# Designing an antibody Fv against a Bdellovibrio Hpt domain-containing protein

The target is an Hpt domain-containing protein from Bdellovibrio sp.

Target sequence: MSEKIDIPLDARLKYVERRKQDLADCRTAISKLDFKCLERVGHQIKGNATTFGFDELSTIAIEMENQALKKDVEKLKTTLKKFETYLARLK

Starting Fv, numbered sequentially along each chain: VH: EVQLVESGGGLVQPGGSLRLSCAASGYSIDDDNLHWVRQAPGKGLEWVGMIIAQEDFTRFNPNFKDRFTISADTSKNTAYLQMNSLRAEDTAVYYCATVQGYGGRFDYWGQGTLVTVSS VL: DIQMTQSPSSLSASVGDRVTITCKSSQSLLYSGFKKNFLAWYQQKPGKAPKLLIYWADKLESGVPSRFSGSGSGTDFTLTISSLQPEDFATYYCQQTVTTSPTFGQGTKVEIK

The two are predicted to dock like this:
């Protein structure tokens, strides 16, 4: 978590809860080969995660967005596991 | 192509209020952070505030605390800057700008809209 | 919060000159999570919106001529124009985005001599 984050705890917790829903949505998207959903979710998280102090999540999102653009299902599965593991650490 | 168009500027008396609009096209305002920046005549750039529309989250320059609010209407793909209790020092061109990606830089800017606060 | 100070405030130069503008921040701009200096440079011409030139202190934005370069780290940063062209007469701003409250330098006006 970045040392320069000045965000209220409740805003950060709400952010994390929304990312858990994104993970569930991404799992559904990969099973349907809906790469546009994965791309959009990756793009959004890439752009906003650092504001809330979740720099590693931004890195994961960059990977996911790029892999979705390339339609790389196997790498996407690995990246979604990273996403899940990261969110589990934040509890 | 990403475009941002500000509107709603004009002449207003001190103590008055004005709402600026930033209409976005070429992307959804839910996808990227949007910032307001102002520039007084002959002066430098000053950050006003920002919104992450997807997260319903805003931040403001402390110099504008309690006088300005930022909102978004995603159905119109438009962000707003509500300015209240306006002072002569708020006279400026107001720009909106968006951030593409991480690492904080303003990739796209609108043309600006002039707000003049004068008797 | 983080104060940004540019030097000089203005300068006069001829086409072909090498131009150097400095930006100093009151705190380090190294963003530890990414190991990048979150400093950007913008060009602004009269009556126009600012245009991004450089981000992360030294990364050239797509479409920006290679005569522009950025350098520095921590608190001290430099924008260099290796051979000034007629279209480069403008005001240049540095900006930090390390914090959630970005701040700009006061600007450097580059004028034709």
């Amino acid at each position: 978590m970045s040392e320069k984050i000045d965000i209220p705890l409740d805003a950060r917790l709400k952010y994390v809860e929304r990312r858990k829903q994104d993970l569930a949505d991404c799992r559904t998207a990969i099973s349907k080969l809906d790469f546009k959903c994965l791309e959009r979710v990756g793009h959004q998280i890439k752009g906003n995660a650092t504001t809330f102090g979740f720099d590693e999540l931004s890195t994961i999102a960059i990977e996911m967005e790029n892999q979705a653009l390339k339609k790389d299902v196997e790498k996407l599965k690995t990246t979604l596991k990273k996403f899940e593991t990261y969110l589990a650490r934040l509890k | 192509e990403v475009q941002l168009v500000e509107s709603g500027g004009g002449l207003v008396q001190p103590g008055g209020s004005l709402r600026l609009s930033c209409a976005a096209s070429g992307y959804s305002i839910d996808d990227d952070n949007l910032h307001w920046v102002r520039q007084a005549p002959g002066k430098g750039l000053e950050w006003v505030g920002m919104i992450i529309a997807q997260e319903d989250f805003t931040r403001f320059n402390p110099n504008f605390k309690d006088r300005f609010t930022i909102s978004a209407d995603t159905s119109k793909n438009t962000a707003y800057l509500q300015m209240n209790s306006l002072r002569a020092e708020d006279t400026a061109v107001y720009y909106c700008a968006t951030v593409q990606g991480y690492g904080g830089r303003f990739d796209y800017w609108g043309q600006g809209t002039l707000v003049t606060v004068s008797s | 919060d983080i104060q940004m100070t540019q030097s000089p405030s203005s300068l006069s130069a001829s086409v072909g000159d090498r131009v150097t503008i400095t930006c100093k921040s009151s705190q380090s701009l190294l963003y530890s999570g990414f190991k990048k200096n979150f400093l950007a440079w913008y060009q602004q011409k009269p009556g126009k919106a600012p245009k991004l030139l450089i981000y992360w202190a030294d990364k050239l934005e797509s479409g920006v001529p290679s005569r522009f370069s950025g350098s520095g780290s921590g608190t001290d940063f430099t924008l260099t124009i290796s051979s000034l062209q007629p279209e480069d007469f403008a005001t240049y701003y540095c900006q930090q985005t390390v914090t959630t409250s970005p701040t700009f330098g006061q600007g450097t006006k580059v004028e034709i001599k």

All structures and binding changes described here are predicted by a computational model rather than measured.

## The loops facing target H43 to I62

The first design carries VL G33->S, replacing a CDR-L1 glycine that only grazes target D55. Predicted affinity is much higher, and this becomes the running best. The serine rests against D55 and hydrogen-bonds to it, so the gain probably comes from placing a side chain where glycine offers none.

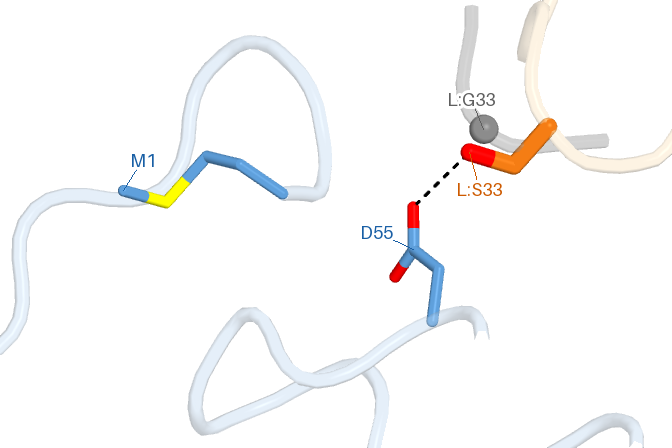
VL G33->S near target M1 and D55, with the old side chain in gray, the new one in orange and target residues in blue. Only one of the repeated predictions is pictured each time, with dashes for its possible hydrogen bonds; some don't hold up in repeat predictions, and the text doesn't count them.

The next design combines VH D30->H/I52->L/Y102->V. D30 lies at the fringe of target R40 and Q44, I52 sits against N48, T51 and F52, and Y102 covers K46 and I62. The combination is predicted to be very damaging and is dropped. H30 finds no lasting partner, L52 keeps only N48, and V102 only I62. Reduced nonpolar contact is a plausible cause, though no single mutation can be blamed.

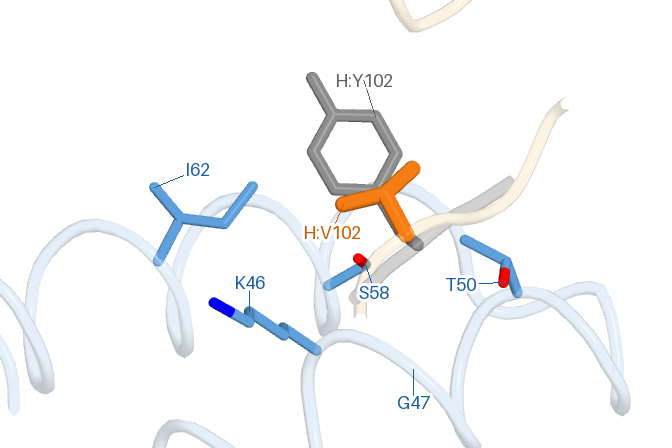
VH Y102->V with target K46, G47, T50, S58 and I62.

VH Q100->V alters a CDR-H3 residue that brushes target H43. It is predicted to be harmless, and the running best is unchanged. Valine is just as peripheral, suggesting that this side chain contributes little.

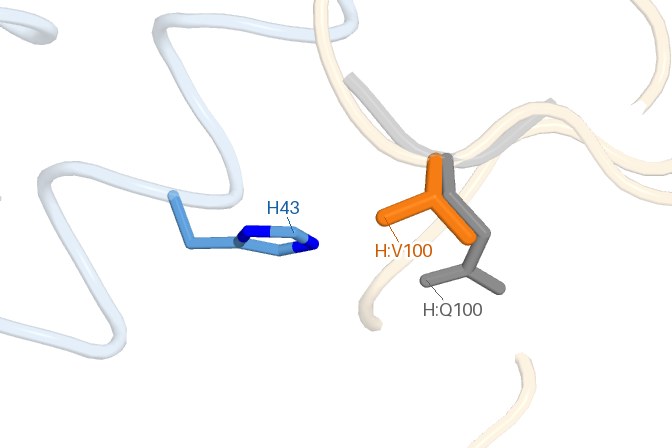
VH Q100->V beside target H43.

In VH F57->L/G101->I with VL T99->S, the phenylalanine being replaced lies against target I7, A11, T51 and F52. G101 skims H43, K46 and G47, and T99 has no regular partner. The modelled interaction gets much weaker, so the set is discarded. I101 reaches K46 and S99 just reaches E3, but L57 retains only I7 and F52, while VH I52 loses F52. Poorer coverage of this hydrophobic patch may outweigh the additions.

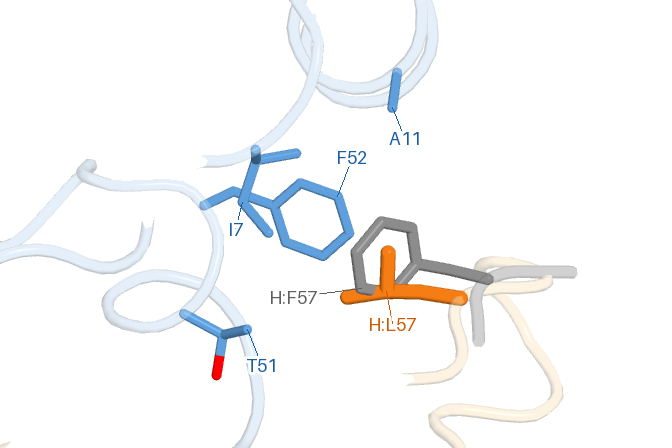
VH F57->L among target I7, A11, T51 and F52.

VH N33->H changes a CDR-H1 residue that hydrogen-bonds to the backbone of target G47. Predicted affinity is lower, and asparagine stays. Histidine makes the same bond, so the contacts do not explain the loss; its ring may be too bulky so near the target helix.

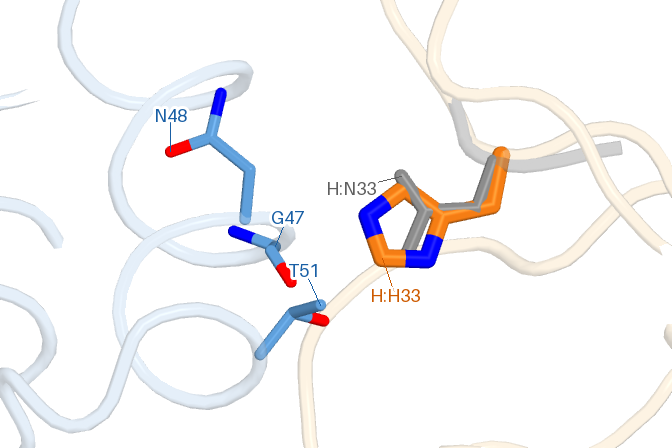
VH N33->H with target G47, N48 and T51.

VL F34->S removes a CDR-L1 ring that leans on target T50. The mutation is predicted to be severely harmful and is not kept. The model can no longer place the Fv reliably, which suggests that a small polar group cannot supply the ring's support.

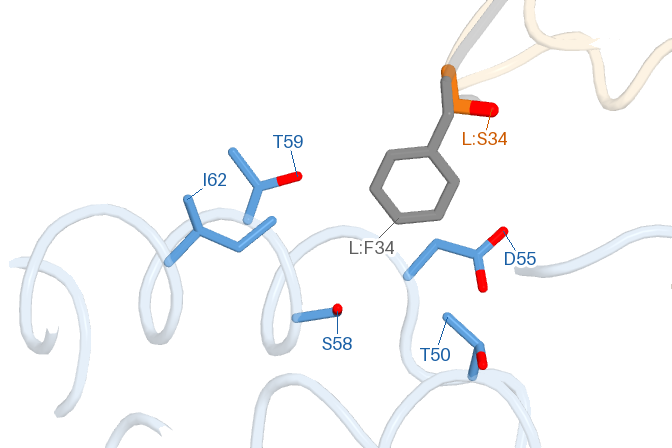
VL F34->S laid onto the earlier design's pose, with target T50, D55, S58, T59 and I62.

## The heavy-chain loops and the basic residues of the target

VH S28->D/Q54->T/Y102->P touches all three heavy-chain CDRs. S28 is marginally in contact with target R40, Q54 lies against Q44 and hydrogen-bonds to it, and Y102 rests on K46 and I62. This design is predicted to be advantageous and takes over as the running best.

D28 forms a salt bridge with R40, and the compact proline preserves both of the tyrosine's contacts. T54 largely withdraws from Q44, while the backbones of VH D30 and D31 gain hydrogen bonds to target Q44 and H43, respectively. VL F34 also reaches D55. Closer engagement of CDR-H1 may account for the gain, but the three mutations share the credit.

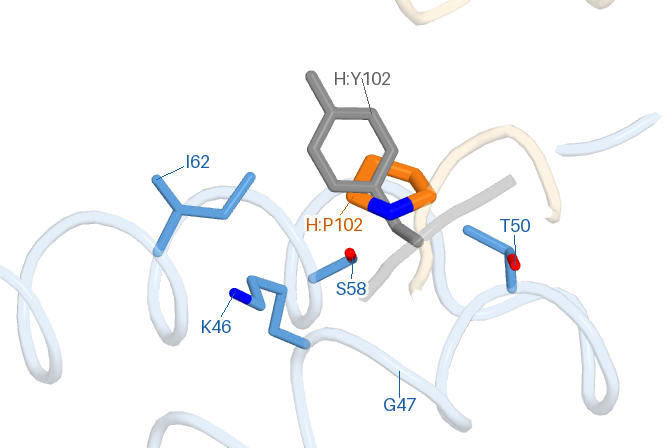
VH Y102->P with target K46, G47, T50, S58 and I62.

VH D30->A/I52->N/G101->E follows. D30 now bonds to target Q44 through its backbone, I52 contacts N48, T51 and F52, and G101 passes close to K46 and G47. The modelled interaction gets weaker, and the running best stands. A30 loses the bond, N52 makes only glancing contacts, and E101 meets G47 without forming a salt bridge to K46. A polar amide may be a poor substitute for isoleucine beside F52, although its effect is not isolated.

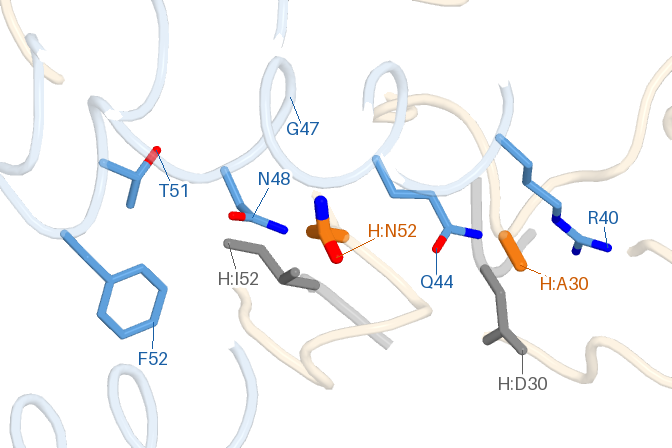
VH I52->N and D30->A with target R40, Q44, G47, N48, T51 and F52.

VH E55->P replaces a CDR-H2 glutamate that forms salt bridges with target R18 and R19 and lies along Y15, R18 and F52. Predicted affinity is far lower, and the mutation is rejected. Proline contacts A11, K14, Y15 and F52 in a shifted pose. VH D31 moves over to R18 and R19, unfavorably near target D22, and both it and VH D28 lose R40. The glutamate's charge seems to hold the Fv in register.

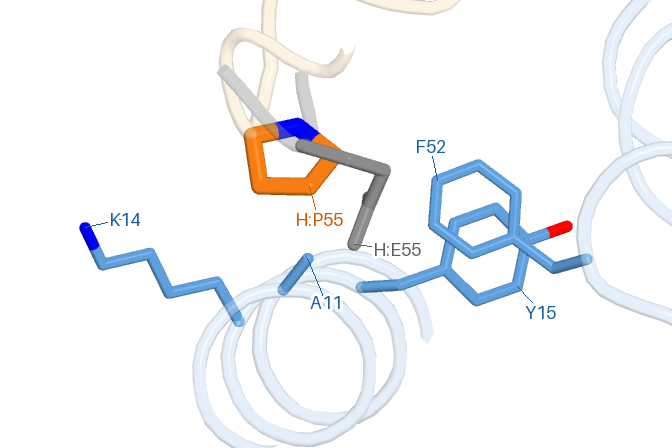
VH E55->P, with the old binder laid onto the new pose, near target A11, K14, Y15 and F52.

VH F57->Y/P102->F is tested together with VL F34->M. The original residues contact target I7 and F52, K46 and I62, and T50 and D55, respectively. The result is predicted to be highly damaging, and none is retained. No dependable binding arrangement emerges, so the cause cannot be traced, although all three mutations alter close-fitting side chains.

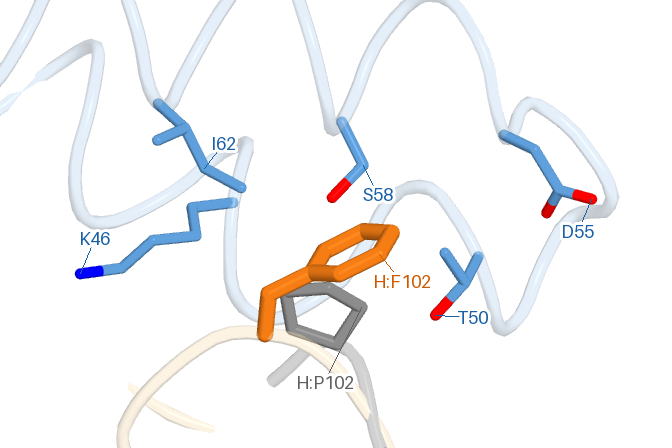
VH P102->F with target K46, T50, D55, S58 and I62.

VH E55->A returns to the glutamate paired with target R18 and R19. Again the modelled interaction gets much weaker, and E55 remains. Alanine scarcely reaches A11 and F52, and the pose shifts, with VH D31 once more leaving R40 for R18 and R19. Since alanine and proline behave alike, the missing acidic side chain is a likelier explanation than proline's backbone constraint.

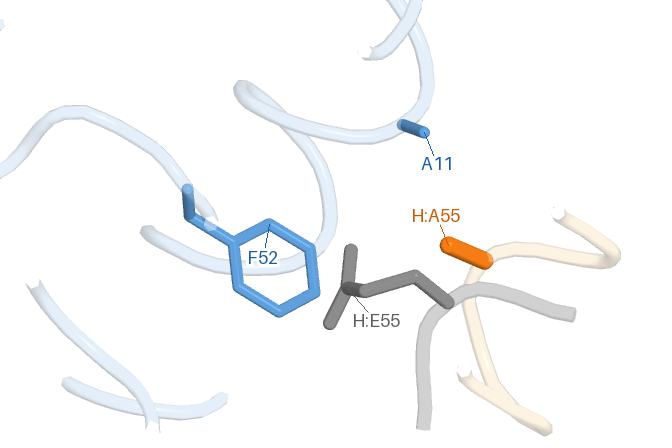
VH E55->A, with the old binder laid onto the new pose, near target A11 and F52.

## CDR-H2, CDR-H1 and CDR-L1

VH T54->V/R59->N is combined with VL S33->R. T54 is loosely near target R18, Q44 and N48, R59 forms a salt bridge with D6 and touches I7, and S33 hydrogen-bonds to D55. The set is predicted to be tolerated, without displacing the running best. V54 stays peripheral, N59 leaves the target, and R33 lies against D55 without the hydrogen bond. Unless the effects cancel, the D6 salt bridge is dispensable, and contact with D55 may matter more than serine's particular bond.

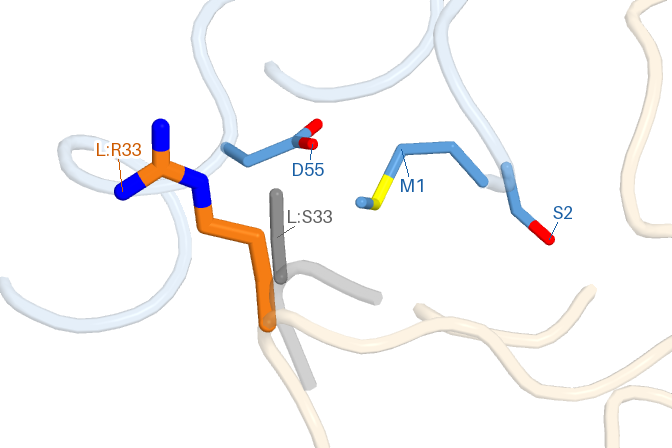
VL S33->R with target M1, S2 and D55.

VH A53->T changes a CDR-H2 residue with no persistent target contact. It is predicted to be helpful and joins the running best. Threonine does not engage the target either, so contacts offer no explanation. Its branched side chain might steady the loop carrying I52, E55 and F57.

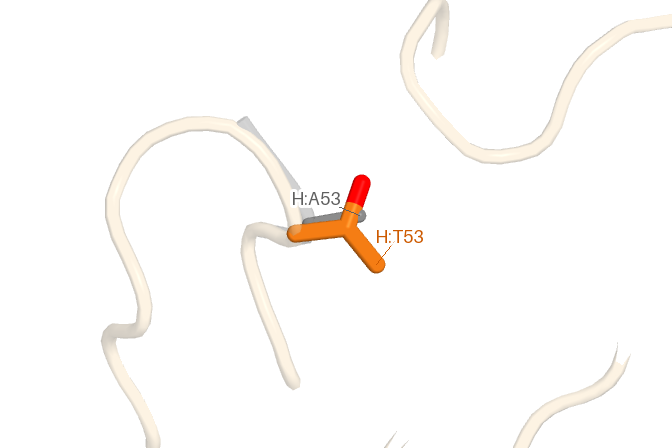
VH A53->T, with no target residue close enough to be drawn.

VL L30->Y enlarges a residue that just grazes target S2. Predicted affinity is essentially unchanged, and leucine is kept. The tyrosine finds no steady partner, consistent with a position at the rim of the interface.

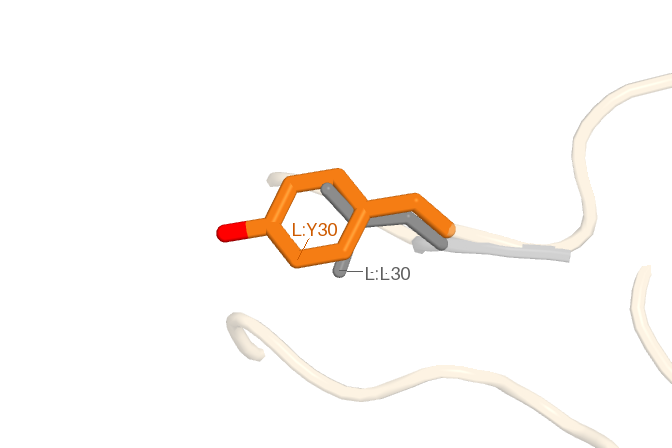
VL L30->Y, with no target residue near enough to show.

VH N33->S shortens the side chain bonded to the backbone of target G47. This is predicted to be harmless, leaving the running best as it is. Serine loses the bond at no evident cost, whereas histidine kept it and fared worse. Size therefore appears more important here than the bond.

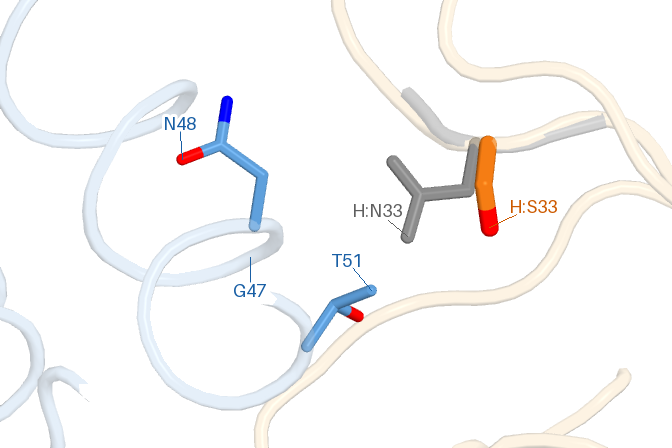
VH N33->S with target G47, N48 and T51.

VL F34->K puts a positive charge in place of the ring lying against target T50 and D55. Predicted affinity falls sharply, and phenylalanine stays. In a shifted pose, lysine forms a salt bridge with E56 but approaches the like-charged R89, and CDR-H1 loses hydrogen bonds to H43 and Q44. As with serine, removing the ring appears to unseat the wider interface.

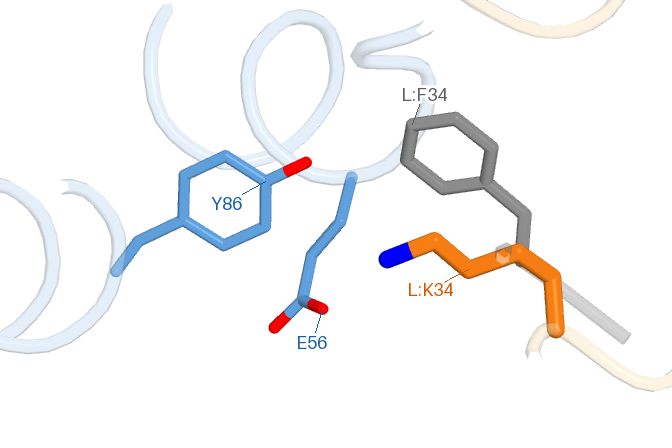
VL F34->K, with the old binder laid onto the new pose, near target E56 and Y86.

## The interface as a whole

The best design overall carries VH S28->D/A53->T/Q54->T/Y102->P and VL G33->S. Its interface is modelled with confidence, and its predicted affinity is much higher than that of the starting Fv.

Final sequence: VH: EVQLVESGGGLVQPGGSLRLSCAASGYDIDDDNLHWVRQAPGKGLEWVGMIITTEDFTRFNPNFKDRFTISADTSKNTAYLQMNSLRAEDTAVYYCATVQGPGGRFDYWGQGTLVTVSS VL: DIQMTQSPSSLSASVGDRVTITCKSSQSLLYSSFKKNFLAWYQQKPGKAPKLLIYWADKLESGVPSRFSGSGSGTDFTLTISSLQPEDFATYYCQQTVTTSPTFGQGTKVEIK

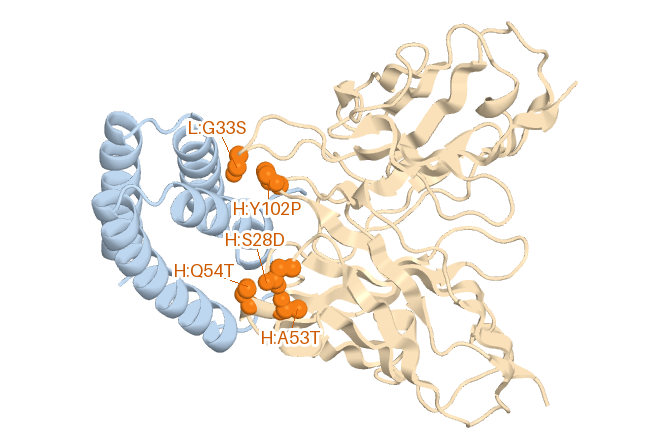
The final complex, with the target in pale blue, the binder in pale orange and side chains that differ from the start as orange spheres.

The predictions favor acidic side chains opposite the target's arginines: VH E55 for R18 and R19, and VH D28 and D31 for R40, with neighboring CDR-H1 groups hydrogen-bonding to H43 and Q44. They also favor an aromatic ring at VL 34 against target T50 and D55, and a side chain at VL 33 that reaches D55, for which serine suffices.

On evidence from combined mutations only, the patch around target I7, T51 and F52 seems best served by the hydrophobic VH I52 and F57, while proline at VH 102 suits K46 and I62. Threonine is preferred to alanine at VH 53, apparently indirectly, and VH 100 and VL 30 allow some freedom. The changes to avoid are removing the acid at VH 55, trading the VL 34 ring for a small or charged group, and adding bulk at VH 33.